Client: The site on this DNA mismatch repair protein, from an unclassified Caudoviricetes virus, mixes greasy side chains and exposed strand backbone with charges of both signs. How does a 76-residue minibinder satisfy them all?

The target sequence is: MDIRSKVFETVENAVNNDKRYNEYFIIVRGDGFYYVVGKDAITLRLILDLNSCKDMVSFASDKLDEILSKIIRNGFRVAIIPIK

The starting binder is: MSPEARRLLPTAEDRARARVAREKGLRPADVDVRFVDVEPSPDGDLIAYTFRFAVGYPERGRTIYRLVEIVLYVPR

The predicted pose of the binder on its target:
Amino acid sequence: MDIRSKVFETVENAVNNDKRYNEYFIIVRGDGFYYVVGKDAITLRLILDLNSCKDMVSFASDKLDEILSKIIRNGFRVAIIPIK
Amino acid sequence: MSPEARRLLPTAEDRARARVAREKGLRPADVDVRFVDVEPSPDGDLIAYTFRFAVGYPERGRTIYRLVEIVLYVPR
Repeated sequence: MDIRSKVFETVENAVNNDKRYNEYFIIVRGDGFYYVVGKDAITLRLILDLNSCKDMVSFASDKLDEILSKIIRNGFRVAIIPIK
Repeated sequence: MSPEARRLLPTAEDRARARVAREKGLRPADVDVRFVDVEPSPDGDLIAYTFRFAVGYPERGRTIYRLVEIVLYVPR
């Protein structure tokens, strides 16, 4: 299964198993990278002023401090979950 | 960041960590504190330094981050 499919499945399973994920901006932790999908990817592109139409945003692990800070400053609570 | 804010940062971090650790029933070591920014503002004979942190804690197999603000006062 490719990385995109694993990330979407991880988020779908998390949301289906625990409704509290509706309260959070969800970031998926992979090996060396973080991923954001769905409506949260749209929100992140707006926060980062990106013109992409992709349904997944990825960033290297060393960008977490910068990107997390921007998400938090915009009023979100964040859940980081491991990829499965 | 000003020299004064830099001197105050460890105190603000400790307070943010302690607040979340107590709220969630966790040890301070289980709480991650990441600096976001600090803003000084005059408040009478004092300067109010408002520190903002992204504070992380484990919960049910995941890590949750939220905003915590700590205000520290020093003489002008």

Consultant: Its third strand pairs with the backbone of target V78 and I80, laying side chains against a largely nonpolar surface. Around that, binder R34, D37 and R62 form salt bridges with target D65, R73 and D18, respectively. All structures and outcomes here are computed, with no experimental check. Each mutant is built on and compared with the incumbent, the best design so far.

Client: What does T63M+L67F do to the binder?

Consultant: Predicted affinity falls sharply, and no reliable pose emerges. Both sit on the third strand, where T63 makes a backbone hydrogen bond with target I80 and L67 rests against target I72. Methionine may support the strand less well, or phenylalanine may be too bulky.

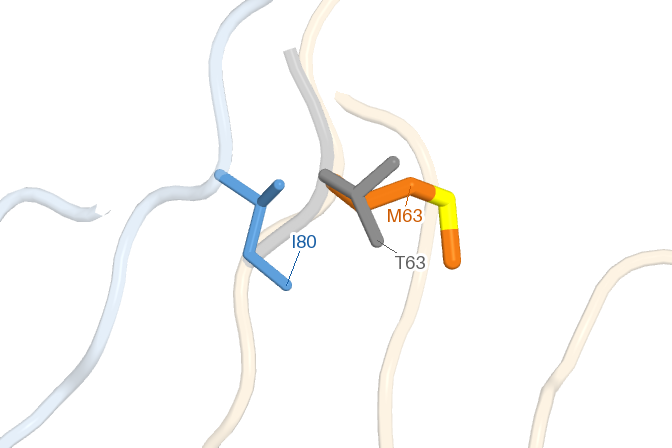
T63M beside target I80, with the old side chain gray, the new one orange and target residues blue. Dashes in these pictures mark polar contacts in a single prediction; the text counts only contacts that most of the models share.

Client: And R34H+E59D?

Consultant: Predicted affinity falls steeply, leaving the placement uncertain. On the first strand, R34 bridges to target D65, which a shorter, mostly neutral histidine would struggle to do. E59 only grazes target Y24, so I suspect R34H, though the pair doesn't isolate it.

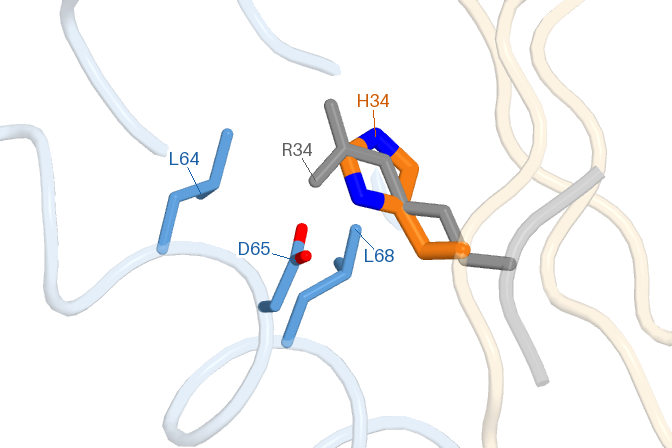
R34H with target L64, D65 and L68.

Client: What about D37E+R60E?

Consultant: A large fall in predicted affinity, with no trustworthy complex. D37 pairs with target R73, while the binder's loop residue R60 sits near the similarly charged target R20. Both glutamates look reasonable by charge, so the old contacts don't explain this.

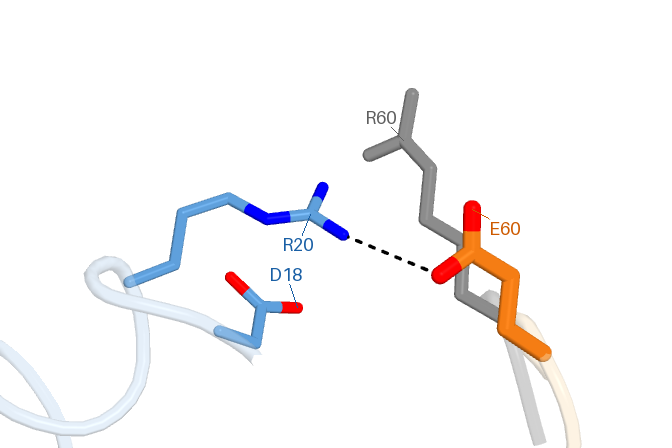
R60E with target D18 and R20.

Client: How does I64K+R66N fare?

Consultant: Predicted affinity falls a long way, and the binder finds no convincing position. I64 nestles against target Y24 and A79, and R66 lies along target R77. Lysine puts charge on a greasy patch and asparagine is a poor strand former, so either could be responsible.

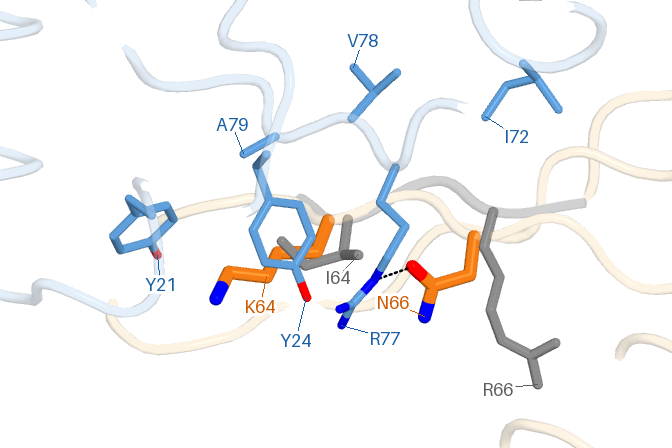
I64K+R66N among target Y21, Y24, R77 and A79.

Client: What happens with D37W?

Consultant: Predicted affinity rises, making this the incumbent. The salt bridge to target R73 gives way to tryptophan packing against that arginine. A broad aromatic ring suits arginine's flat, charged end, and may be worth more than an exposed ion pair. Binder V36 loses touch with target R73, and binder R52 no longer sits near its positive charge, which may also help.

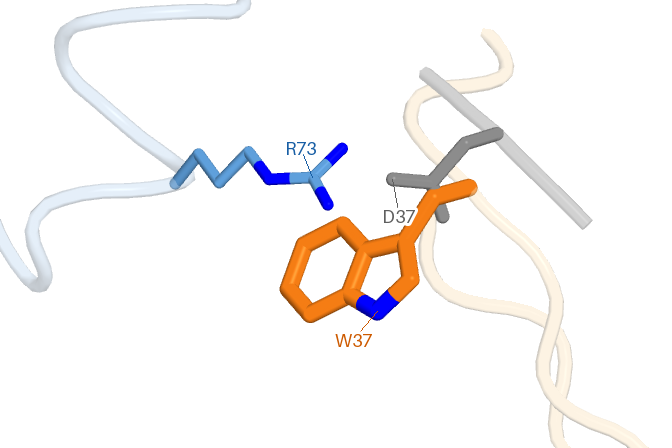
D37W against target R73.

Client: With W37 in place, what of R60W+R62L?

Consultant: Predicted affinity falls heavily, without a dependable pose. Both binder arginines lie near target R20, but R62 also bridges to target D18 and leans on Y21 and I81. Losing that may outweigh any relief from repulsion, or tryptophan may fit the loop badly.

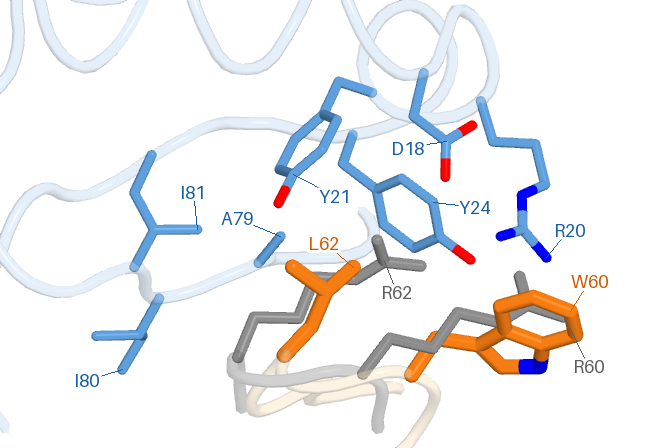
R60W+R62L near target D18, R20, Y21 and I81.

Client: And R60P+R62L?

Consultant: Predicted affinity falls, though less drastically. L62 keeps the contact with target Y21 but loses D18 and I81, while P60 just brushes target R20. Binder E59 gains a bridge to R20 and V36 regains target R73, apparently without making up the loss. Alongside L62, proline seems better tolerated than tryptophan.

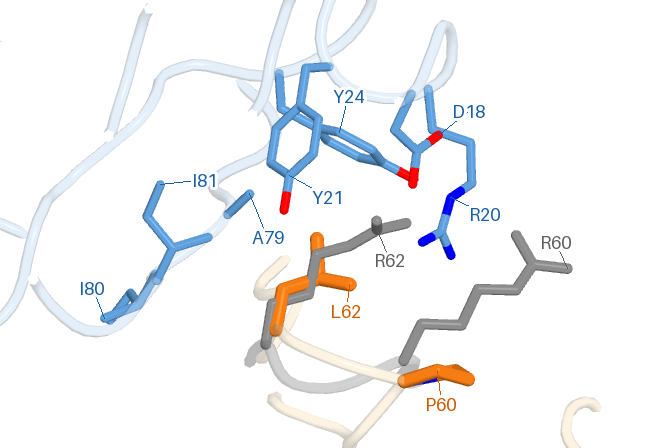
R60P+R62L near target D18, R20, Y21 and I81.

Client: What does V36Y+R60Y give?

Consultant: A steep fall in predicted affinity, and no settled binding mode. V36 sits against S69 on the target helix, where tyrosine may not have room. The other ring, replacing R60 near target R20, could equally be at fault.

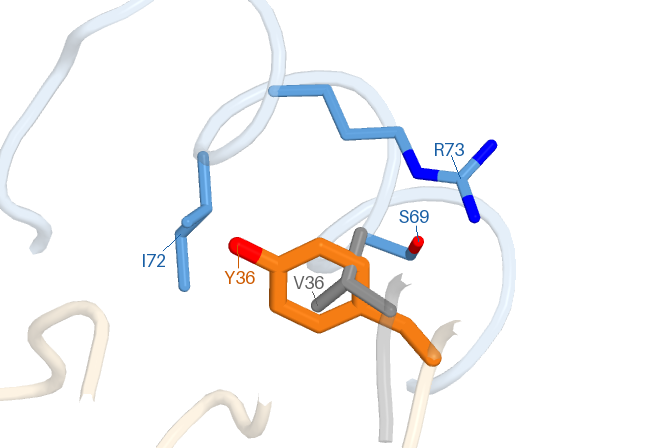
V36Y with target S69, I72 and R73.

Client: How about R34Q+F35I?

Consultant: Predicted affinity falls markedly, and the docking becomes unreliable. Neutral glutamine cannot reproduce the salt bridge from R34 to target D65. F35 hardly reaches target S69, although replacing it could affect the binder's own fold.

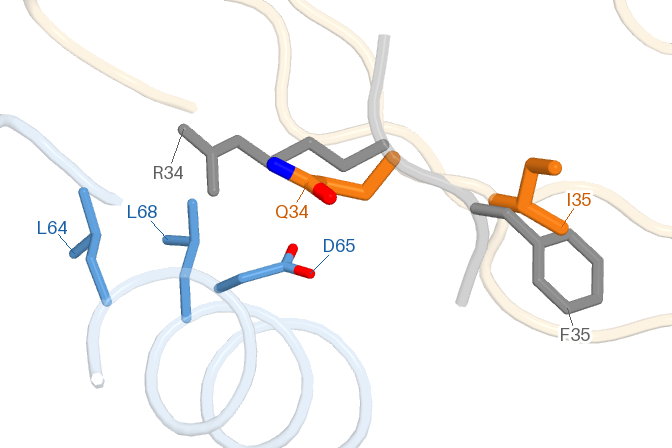
R34Q+F35I, overlaid on the earlier design's pose, with target L64, D65 and L68.

Client: And the binder swaps L46E+Y73R?

Consultant: Predicted affinity rises, and both swaps join W37 in the incumbent. Neither position, on the second and third strands, touches the target consistently before or after, so contacts offer no explanation. Trading hydrophobic side chains for charged ones might suit the binder's own surface.

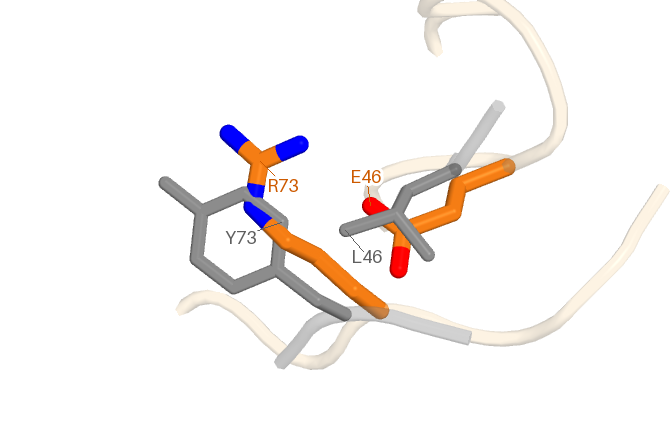
L46E+Y73R, with no target residue close enough to draw.

Client: What comes of A54V?

Consultant: Predicted affinity falls sharply, with no credible pose. A54, on the second strand, tucks against target I72. Valine adds just two methyl groups, which suggests that the space is already full.

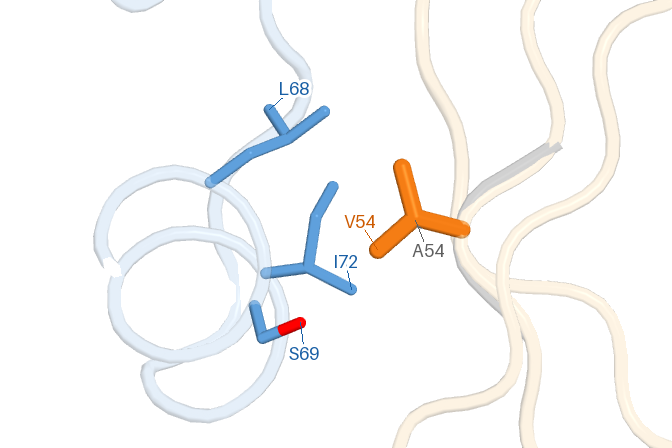
A54V, overlaid on the earlier design's pose, with target L68, S69 and I72.

Client: What about V36I+W37F?

Consultant: The fall in predicted affinity is large. Yet I36 keeps the contacts that V36 now has with target S69 and R73 and adds I72, while F37 still meets R73. Isoleucine may crowd the helix, or the smaller ring may cover the arginine less well. More contacts need not mean a better fit.

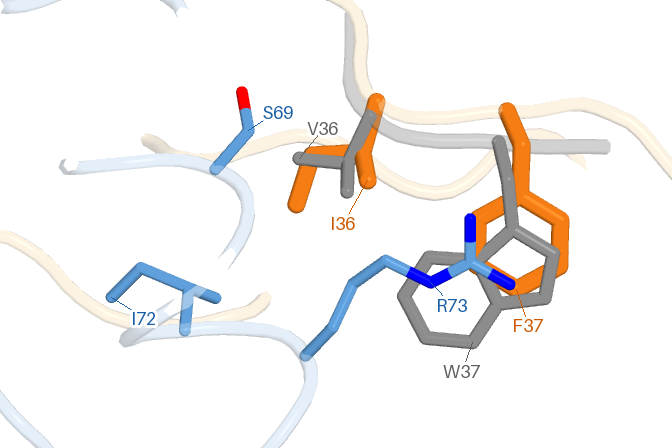
V36I+W37F against target S69, I72 and R73.

Client: And R34Q by itself?

Consultant: Predicted affinity again falls far, and the pose is uncertain. This time the swap stands alone. Together with the histidine mutant, it suggests that target D65 needs a long, positively charged partner, and that a merely polar one won't do.

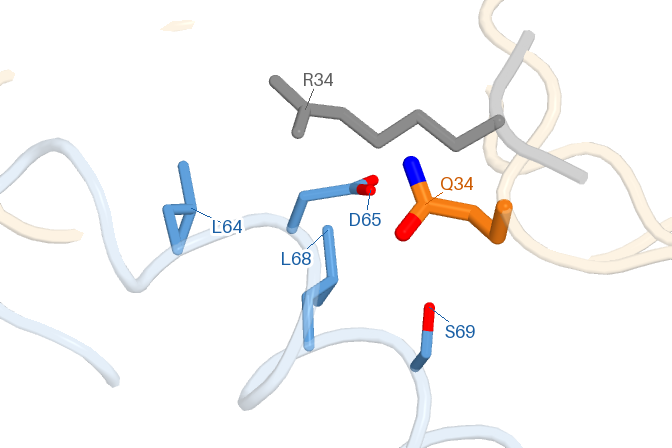
R34Q, overlaid on the earlier design's pose, with target D65 and nearby L64, L68 and S69.

Client: What does R60E+R66E do?

Consultant: Predicted affinity rises, so the incumbent takes both. In the preceding incumbent, R60 bridges to target D18 but sits near R20; E60 reverses that, pairing with R20 while lying near D18. E66 turns simple packing against target R77 into a salt bridge. That looks the cleaner gain, especially as R60E fared badly alongside D37E, but neither swap is isolated.

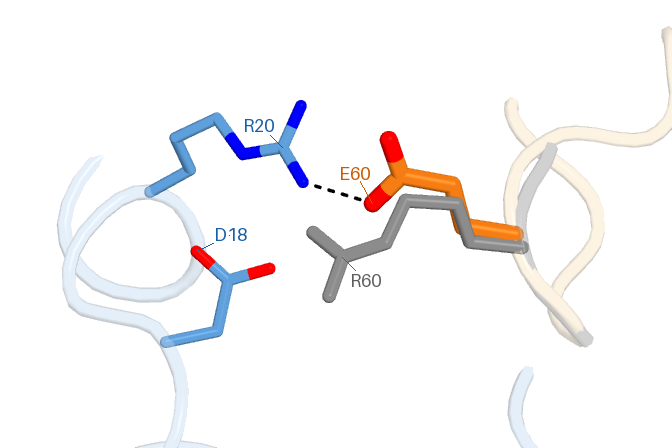
R60E with target D18 and R20.

Client: How does L67G turn out?

Consultant: Predicted affinity falls steeply. Leucine covers target I72, whereas glycine scarcely reaches it. The swap probably costs both hydrophobic burial and stiffness in the pairing strand.

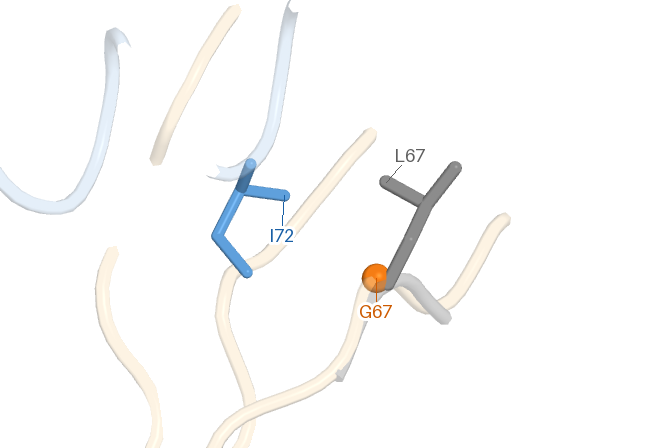
L67G beside target I72.

Client: And W37D?

Consultant: Predicted affinity falls. The salt bridge to target R73 returns and binder A54 picks up target L68, but binder R52 is again close to R73's positive charge. This mirrors the forward swap, supporting tryptophan over aspartate in both backgrounds.

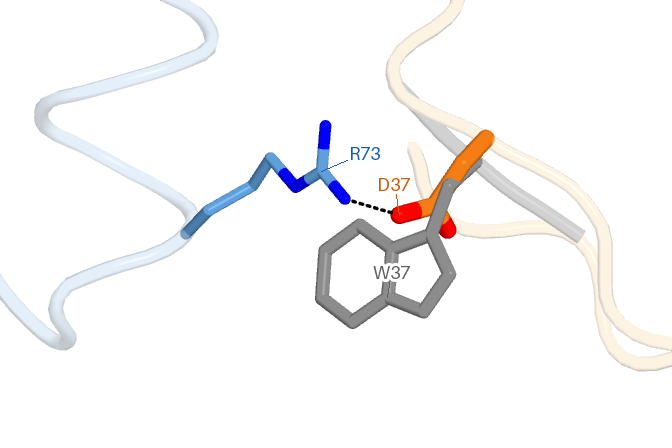
W37D against target R73.

Client: What of L67G+E69L?

Consultant: Here predicted affinity falls a long way. G67 again all but loses target I72, and binder position 69 makes no lasting target contact with either side chain. Binder A54 also leaves I72, while R52 gains contacts with target D65, S69 and I72. That rearrangement doesn't appear to replace L67.

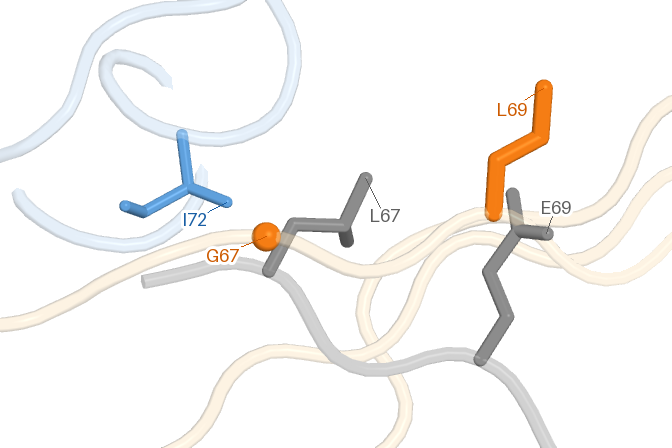
L67G+E69L with target I72.

Client: What happens with T63E?

Consultant: There is a large fall in predicted affinity, and no well-defined complex. The hydrogen bond from T63 to target I80 uses backbone atoms, which glutamate also has. Since methionine here was also in a losing mutant, I infer that threonine's short, branched side chain helps hold the strand in shape.

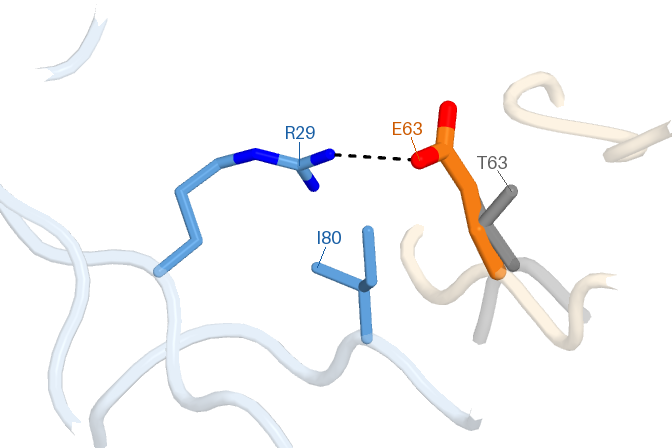
T63E with target R29 and I80.

Client: And Y65F?

Consultant: Predicted affinity is essentially unchanged, so the incumbent keeps tyrosine. Phenylalanine preserves the packing against target L68 and I80 and the backbone hydrogen bond with V78. The hydroxyl seems dispensable.

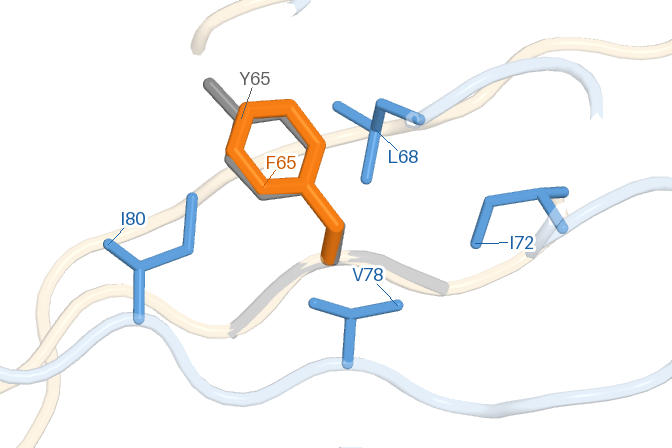
Y65F among target L68, I72, V78 and I80.

Client: Which design comes out best overall?

Consultant: The one carrying D37W+L46E+R60E+R66E+Y73R. Its predicted affinity is far above the start's, and its interface is modelled with confidence.

Its sequence is: MSPEARRLLPTAEDRARARVAREKGLRPADVDVRFVWVEPSPDGDEIAYTFRFAVGYPEEGRTIYELVEIVLRVPR

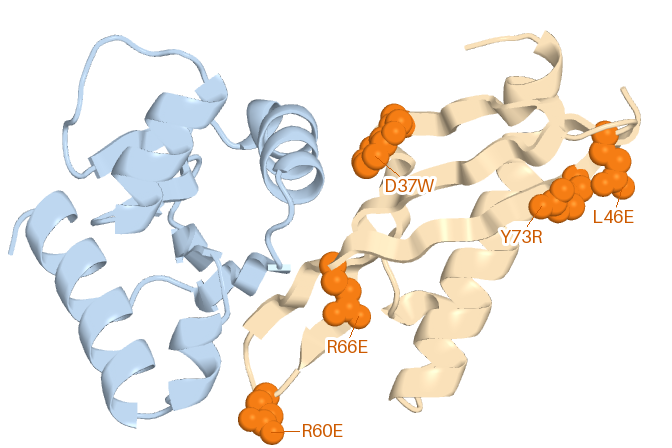
The final complex, with the target pale blue, the binder pale orange and the changed side chains as orange spheres.

Client: So what does this target want from a binder?

Consultant: The predictions favor a strand paired with target V78 and I80, with threonine at binder position 63 and an aromatic ring at 65. Nonpolar side chains fill in around it: I64 against target Y24 and A79, L67 and a small A54 against target I72, and V36 against target S69.

Around that core, they favor binder R34 for target D65 and a tryptophan at 37 for target R73. Binder R62 serves target D18 and Y21, and glutamates at 60 and 66 face target R20 and R77, though the evidence for these comes from paired swaps.

They argue against neutralizing R34, enlarging A54, stripping L67 to glycine or putting glutamate at 63, and less certainly against extra bulk at 36 or charge at 64.